# Designing a minibinder against a zinc ribbon domain-containing protein

The target, a zinc ribbon domain-containing protein from Streptomycetaceae, or possibly one domain of it: MSAVDAVDAVSVPGAGGAVAALEAPPVPCPLCRVPADPVTLRCPSCREDLSVLFRLRYAGRIDYNRALEALAAGEGPLALGLLHRAVAAEPGLRPARDLLESLGGAGPEGGEPVGREGDTP

The starting binder, 79 residues long: QWSERAKEVGKEEIEELRKAFRKIARRARKSKGFDIELLREYLKKLSILMGLPPDEFEEFLEEVLGDDSKSKKKKKKKK

This is the structural model for those sequences.
Amino acid sequence: MSAVDAVDAVSVPGAGGAVAALEAPPVPCPLCRVPADPVTLRCPSCREDLSVLFRLRYAGRIDYNRALEALAAGEGPLALGLLHRAVAAEPGLRPARDLLESLGGAGPEGGEPVGREGDTP
Amino acid sequence: QWSERAKEVGKEEIEELRKAFRKIARRARKSKGFDIELLREYLKKLSILMGLPPDEFEEFLEEVLGDDSKSKKKKKKKK
Repeated sequence: MSAVDAVDAVSVPGAGGAVAALEAPPVPCPLCRVPADPVTLRCPSCREDLSVLFRLRYAGRIDYNRALEALAAGEGPLALGLLHRAVAAEPGLRPARDLLESLGGAGPEGGEPVGREGDTP
Repeated sequence: QWSERAKEVGKEEIEELRKAFRKIARRARKSKGFDIELLREYLKKLSILMGLPPDEFEEFLEEVLGDDSKSKKKKKKKK
């Protein structure tokens, strides 16, 4: 059995999962300091649309989930690109790293650019 | 290789994210107690999505967050 057959999506706020909303760290509104509503992605005080902050906070998970969708659609090159970007955005995202490795992307060579800089391994 | 297709498909979303983030950042600068550190981590994620080289990150950060600060005149950072 390959790792591809065992992959599951991860939780992301705004994807309709109540569990994701409960476990996600709050995203404070930068204007009001009030935590944004993780379902609507808006500040409940000033109504500012904070969806961009959620997209960035969860960039790795979102790209990983999109990579799964690309694989289901037969878009292998797109999925690999999304997995590389997911790992770059969230190096500790085990499902993305494992899937990328199983598909022969960055591989187990362990040369991924994990840090912000200093990627001279 | 495979990454070319991924870069192409995501460009429109990433540009929209850049615009949306800049709009929020500029409005946040008008609020009391603006804290650049609150937004810096998000900007790091955005730079990764954009594929920016690490040496371009400081310039990008100034463009998005620091347009009102000093450097608005002659902002050529000497080496």

The site has a hydrophobic middle, formed by target Val52, Leu53 and Leu56. On one side lies a target loop containing Pro30, Leu31, Cys32 and Arg33. On the other are target Arg55, Arg66 and a helix bearing Leu78, Gly81, Leu82 and Arg85. The binder meets this surface with its first two helices and nearby loops.

All structures and outcomes here are predictions from a structural model, and none has been measured. Each trial is compared with the best design so far, called the reference.

## 1. Phe21Val + Leu39Val + Ile48Trp

Phe21, in the binder's first helix, rests on target Leu53 and Leu56. In its second helix, Leu39 meets target Pro30, and Ile48 meets target Ala88 and Ala89. Within the binder, these changes decrease predicted affinity.

Val21 reaches only target Val52, Val39 keeps its partner, and Trp48 loses target Ala89. Hydrogen bonds to target Arg57 also disappear. Poorer coverage of the central leucines may contribute, though no change is isolated.

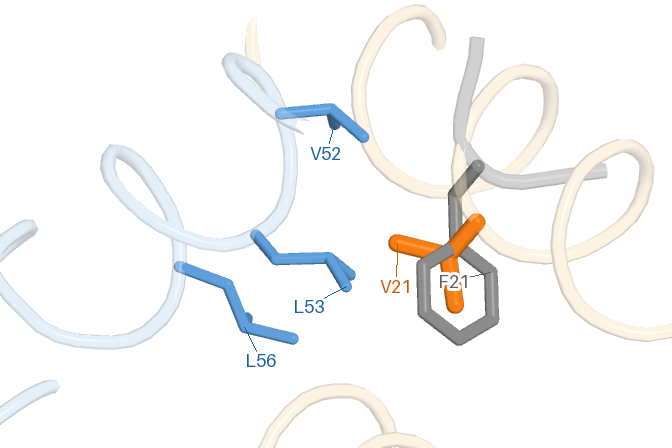
Phe21Val beside target Val52, Leu53 and Leu56, with the old side chain gray, the new one orange and target residues blue. The close-ups each come from a single predicted structure, whose polar contacts are dashed; the discussion ignores those that don't recur across predictions.

## 2. Gly33Gln

Let's talk about Gly33Gln, in the loop between those helices, where the glycine backbone hydrogen-bonds to target Arg33. It leaves predicted binding about the same.

Gln33 only grazes the target loop, while binder Val9 picks up target Leu82. The longer side chain seems to add little, and the reference stays.

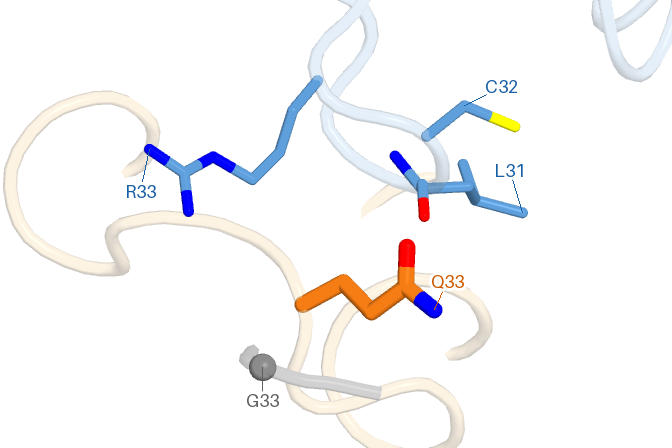
Gly33Gln with target Leu31, Cys32 and Arg33.

## 3. Trp2Tyr

This variant is built from the reference by replacing Trp2, near the binder's amino terminus, which lies against target Pro77, Leu80 and His84. It is predicted to be neither stronger nor weaker, and is not kept.

Tyr2 retains only target His84, suggesting that the broader tryptophan ring is dispensable.

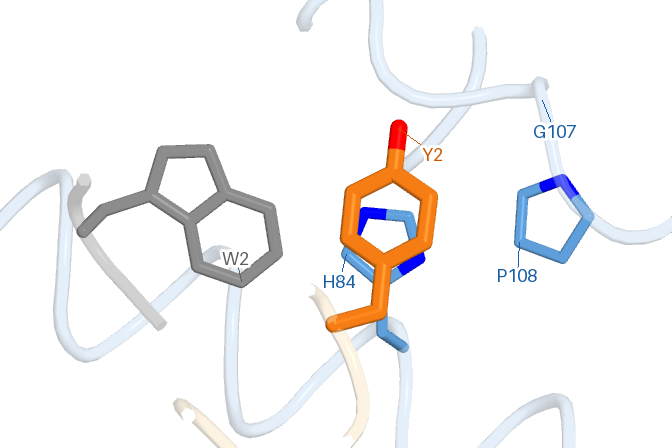
Trp2Tyr, with the old binder laid onto the new pose, near target His84, Gly107 and Pro108.

## 4. Gly10Ala + Ala20Tyr + Ala28His

Along the binder's first helix, Gly10 skims target Arg85, Ala20 touches target Val52, and Ala28 touches target Pro30. Together, the changes probably impair binding, and the predicted loss is large.

Ala10 gains nothing. Tyr20 contacts target Val52 and Leu53 and hydrogen-bonds to the backbone of target Asp49, while His28 moves to target Leu31. Binder Ile24 loses target Leu50 and Val52, so the added bulk may disturb a close fit.

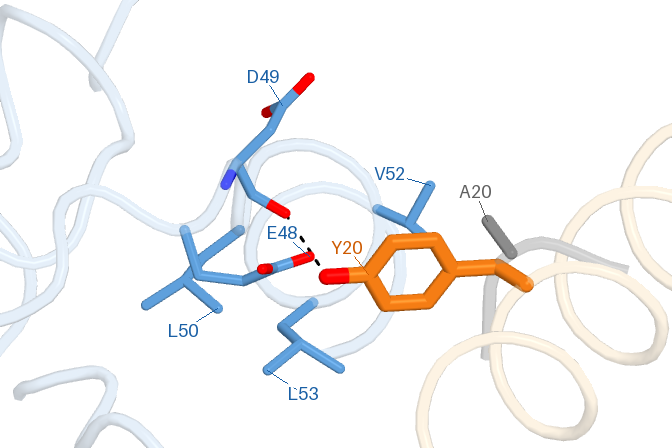
Ala20Tyr among target Glu48, Asp49, Leu50, Val52 and Leu53.

## 5. Arg5Gln + Leu17Tyr + Lys32His

Binder Leu17, in the first helix, sits against target Val52 and Arg55; binder Arg5 and Lys32 have no stable partner. When introduced together, these changes impair predicted binding.

Gln5 hydrogen-bonds to the backbone of target Leu78, Tyr17 adds target Leu56, and His32 stays free. Binder Ile24 loses target Val52, but the contacts do not clearly explain the decline.

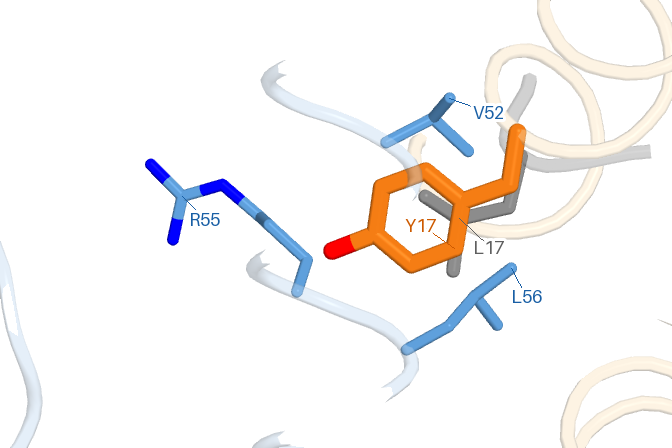
Leu17Tyr with target Val52, Arg55 and Leu56.

## 6. Gly10Phe

Binder Gly10 has no side chain and hardly reaches target Arg85. Within the binder, Gly10Phe increases predicted affinity, and this design becomes the reference.

Phe10 settles against target Gly81, Leu82 and Arg85, and binder Ser3 now engages target Pro77. A glycine leaves room on a helix surface, so the ring likely fills the space over target Gly81, covering nonpolar atoms that the earlier alanine could not reach.

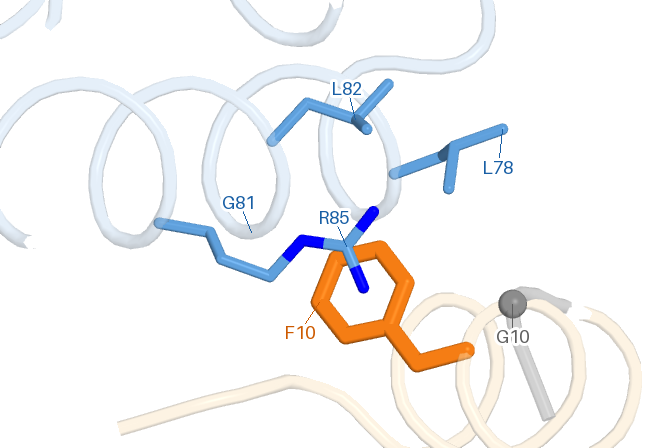
Gly10Phe with target Leu78, Gly81, Leu82 and Arg85.

## 7. Gly33Asn + Phe34Tyr + Ile48Val

This variant is built from the new reference, where binder Gly33 and Phe34 only brush the target loop and binder Ile48 touches target Ala88 and Ala89. It is predicted to be the stronger binder, and all three changes are carried forward with Phe10.

Asn33 lies against target Cys32 and Arg33, and the backbones of both Asn33 and Tyr34 hydrogen-bond to that arginine. Binder Asp35 gains a backbone-to-backbone hydrogen bond with target Pro30, while Val48 keeps both alanines. Closer pairing of the loops is a plausible reason, though the credit cannot be divided.

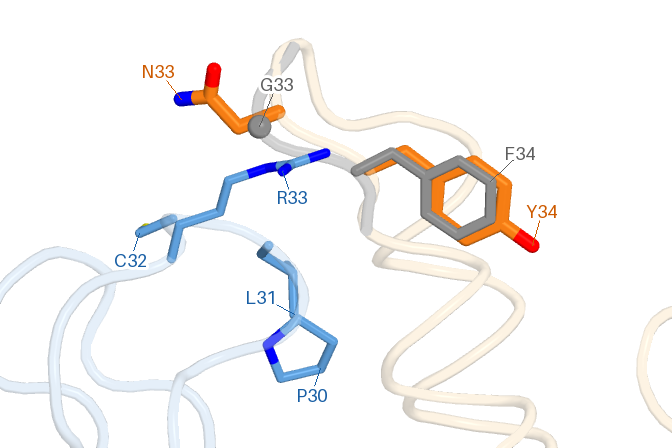
Gly33Asn + Phe34Tyr beside target Pro30, Leu31, Cys32 and Arg33.

## 8. Lys45Met

Let's talk about Lys45Met, in the binder's second helix, where the lysine lies along target Leu56 and Arg57. It is predicted to hurt binding.

Met45 keeps both partners, but binder Phe21 and Tyr42 lose target Leu56, and binder Asp35 loses its backbone bond to target Pro30. The cost may therefore come from shifts in neighboring residues.

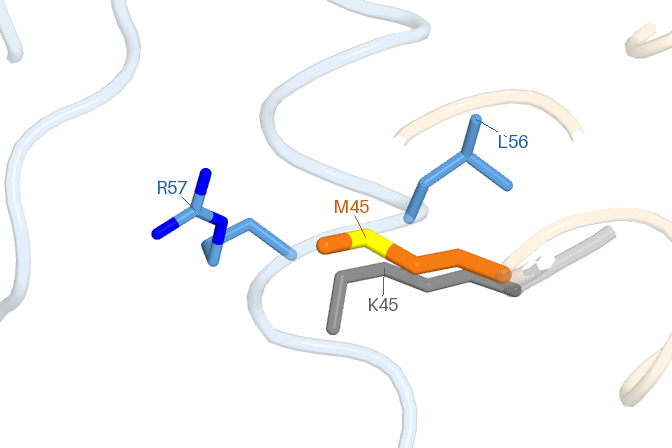
Lys45Met with target Leu56 and Arg57.

## 9. Arg5Glu + Lys7Arg + Val9Glu

In the reference's first helix, Arg5 now forms a salt bridge with target Glu75, Lys7 has no lasting contact, and Val9 touches target Leu78. By prediction, these changes probably impair binding.

Glu5 and Arg7 find no partner, and Glu9 merely skims target Arg66 and Leu78. Reversing a paired charge and putting a carboxylate beside a leucine are both plausible costs.

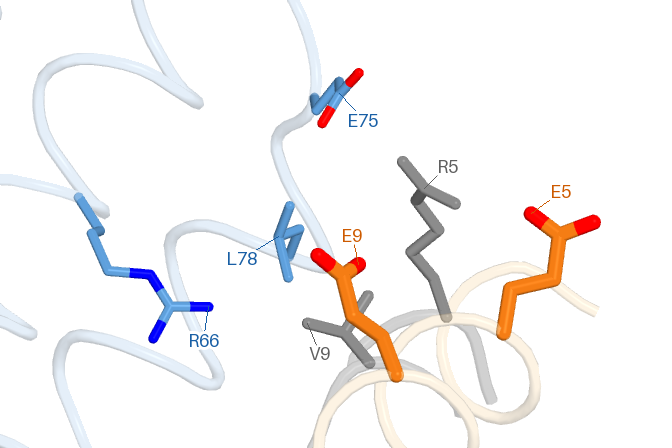
Arg5Glu + Val9Glu near target Arg66, Glu75 and Leu78.

## 10. Ser3Thr + Glu13Ser + Ser31Tyr

Binder Glu13, in the first helix, forms salt bridges with target Arg55, Arg66 and Arg85, although it also sits near target Asp63. In the binder's loops, Ser3 touches target Pro77 and Ser31 hydrogen-bonds to the backbone of target Leu31. When introduced together, the changes greatly impair predicted binding.

Thr3 and Ser13 disengage, and Tyr31 keeps its contact without the hydrogen bond. Leaving the arginine cluster without the binder's negative charge is likely part of the loss.

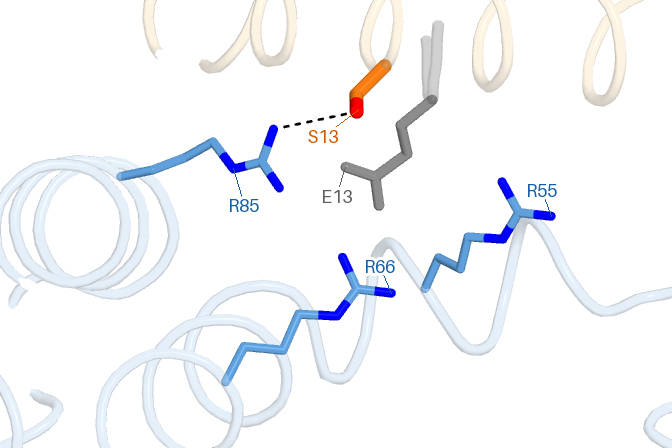
Glu13Ser with target Arg55, Arg66 and Arg85.

## 11. Tyr34Trp

Binder Tyr34 bonds to target Arg33 through its backbone. Within the binder, Tyr34Trp does not appreciably alter predicted affinity, so tyrosine stays.

Trp34 makes the same bond, although binder Asn33 loses target Cys32. A backbone interaction presumably tolerates either ring.

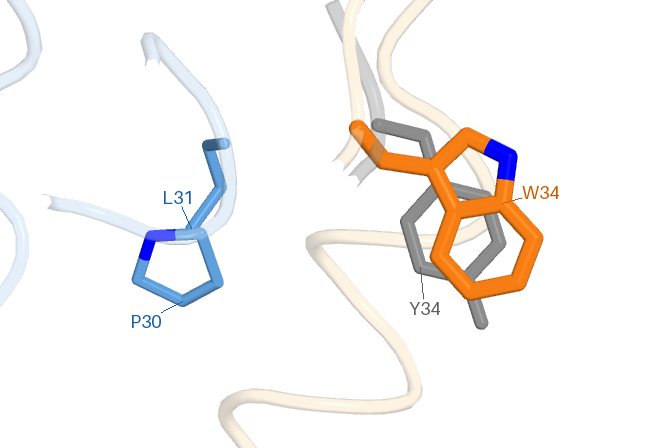
Tyr34Trp near target Pro30 and Leu31.

## 12. Glu13Met + Asp35Ser + Leu39Met

Let's talk about changing binder Glu13, which faces the target's arginine cluster, along with loop residue Asp35, which contacts target Pro30 and Arg33, and Leu39, which touches the same proline. The combination badly hurts predicted binding.

Ser35 preserves the backbone bond and Met39 still meets the proline, but Met13 scarcely reaches target Arg55. Binder Val9 and Phe10 also lose contacts. The missing salt bridges are again the leading suspect.

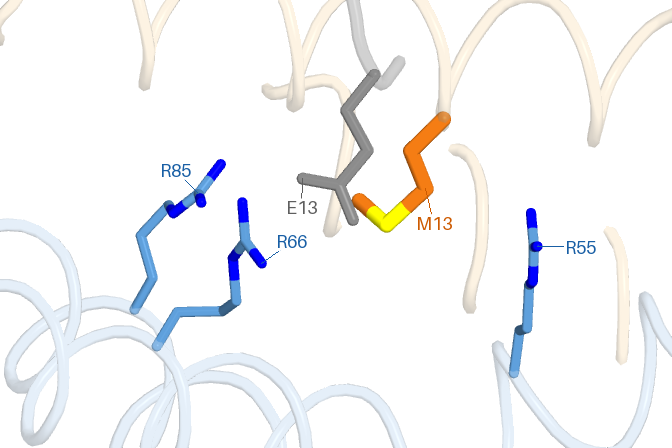
Glu13Met with target Arg55, Arg66 and Arg85.

## 13. Arg5Lys + Asn33Phe + Leu39Arg

This variant is built from the reference, in which Arg5 pairs with target Glu75, Asn33 engages target Cys32 and Arg33, and Leu39 covers target Pro30. It is predicted to be a far weaker binder.

Lys5 and Arg39 hold no steady contact. Phe33 spreads over target Leu31, Cys32 and Arg33, but the backbone hydrogen bonds from binder positions 33 and 34 vanish. Ring contacts apparently cannot offset these combined losses.

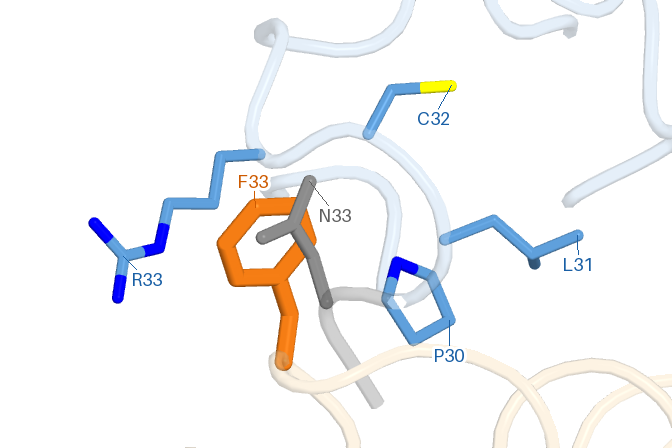
Asn33Phe beside target Pro30, Leu31, Cys32 and Arg33.

## 14. Leu61Ala

Leu61, in the binder's third helix, makes no lasting contact with the target. Leu61Ala is expected to make no real difference to binding, and is not kept.

Ala61 is equally uninvolved, as suits a position outside the interface. Binder Val48 loses target Ala89 at no evident cost.

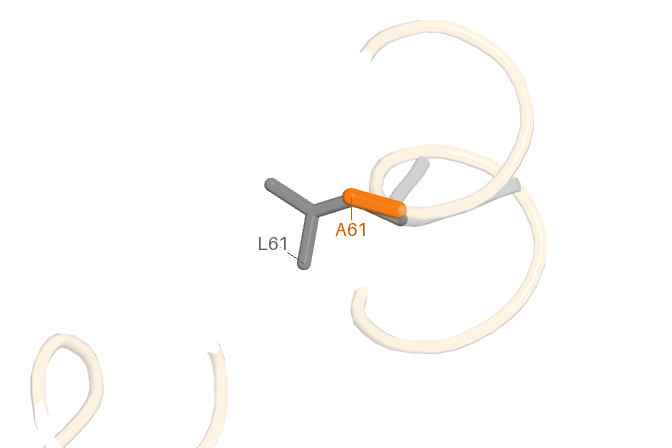
Leu61Ala, with no target residue close enough to be drawn.

## 15. Phe21Glu

Binder Phe21 covers target Leu53 and Leu56. When introduced alone, Phe21Glu impairs predicted binding.

Glu21 only grazes that patch, and binder Glu13 loses its salt bridge to target Arg55. A charge is likely ill suited to these leucines. Both this result and the earlier valine variant fit a preference for a large nonpolar side chain.

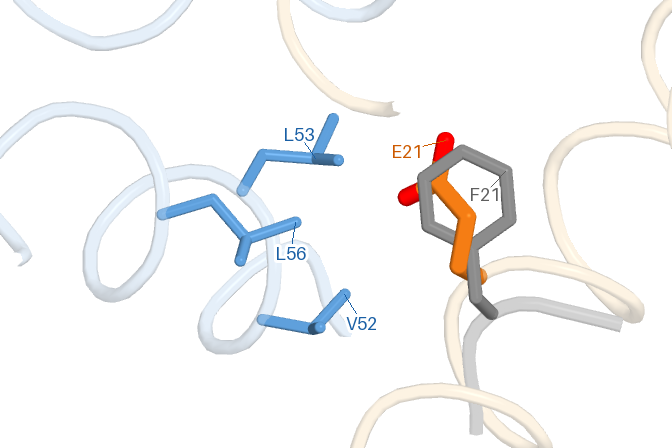
Phe21Glu with target Val52, Leu53 and Leu56.

## 16. Arg5Glu + Ala6Val + Lys45Met

Binder Arg5 pairs with target Glu75, its neighbor Ala6 touches target Leu78, and binder Lys45 lies on target Leu56 and Arg57. Within the binder, these changes sharply decrease predicted affinity.

Glu5 loses the salt bridge, and Met45 keeps its partners. Val6 adds target Pro77, while binder Ser3 and Val9 lose hold of that helix. Lys45Met is unfavorable alone, and charge reversal or crowding by valine may deepen the loss.

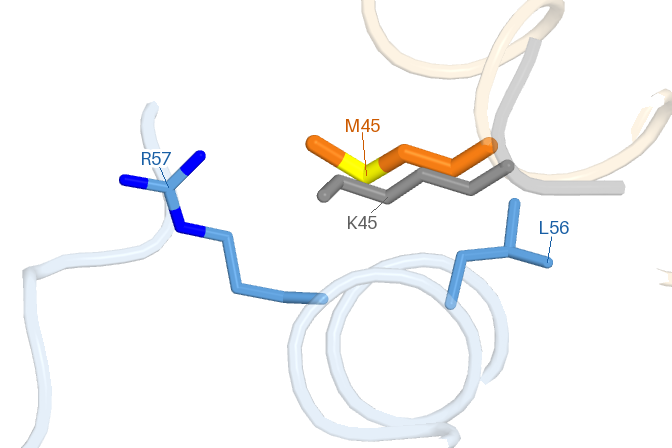
Lys45Met beside target Leu56 and Arg57.

## What this target wants from a binder

The best design comes from trial 7 and carries Gly10Phe + Gly33Asn + Phe34Tyr + Ile48Val. It is predicted to bind far better than the start, with a confidently modelled interface.

Its sequence: QWSERAKEVFKEEIEELRKAFRKIARRARKSKNYDIELLREYLKKLSVLMGLPPDEFEEFLEEVLGDDSKSKKKKKKKK

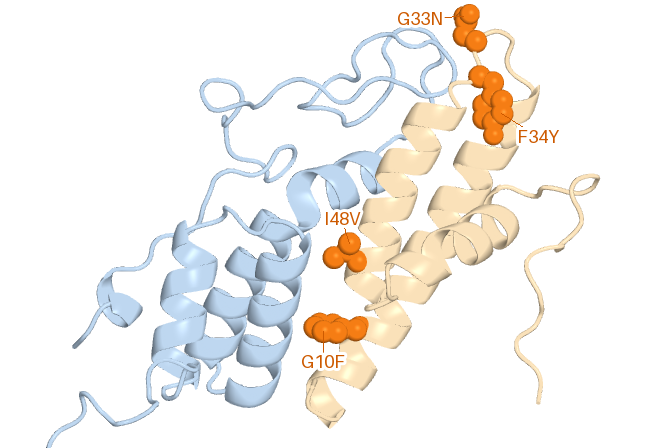
The whole final complex, with the target pale blue, the binder pale orange and side chains that differ from the start as orange spheres.

The predictions favor large nonpolar side chains at binder positions 10 and 21: one phenylalanine over target Gly81 and Leu82, another on target Leu53 and Leu56. Binder Ile24, Tyr42 and Leu46 complete the hydrophobic middle, and lysine is preferred to methionine at position 45.

Evidence from combined changes is less direct. It favors binder Glu13 facing the target's arginines, Arg5 opposite target Glu75, small residues at binder positions 20 and 28, and nonpolar ones at 9 and 39. The binder loop at 33 to 35 does best when its backbone hydrogen-bonds to target Pro30 and Arg33, with asparagine at 33 and either tyrosine or tryptophan at 34.

The predictions disfavor charges on the hydrophobic patches, removal of the negative charge at binder position 13, and bulk that gains contacts by displacing existing ones.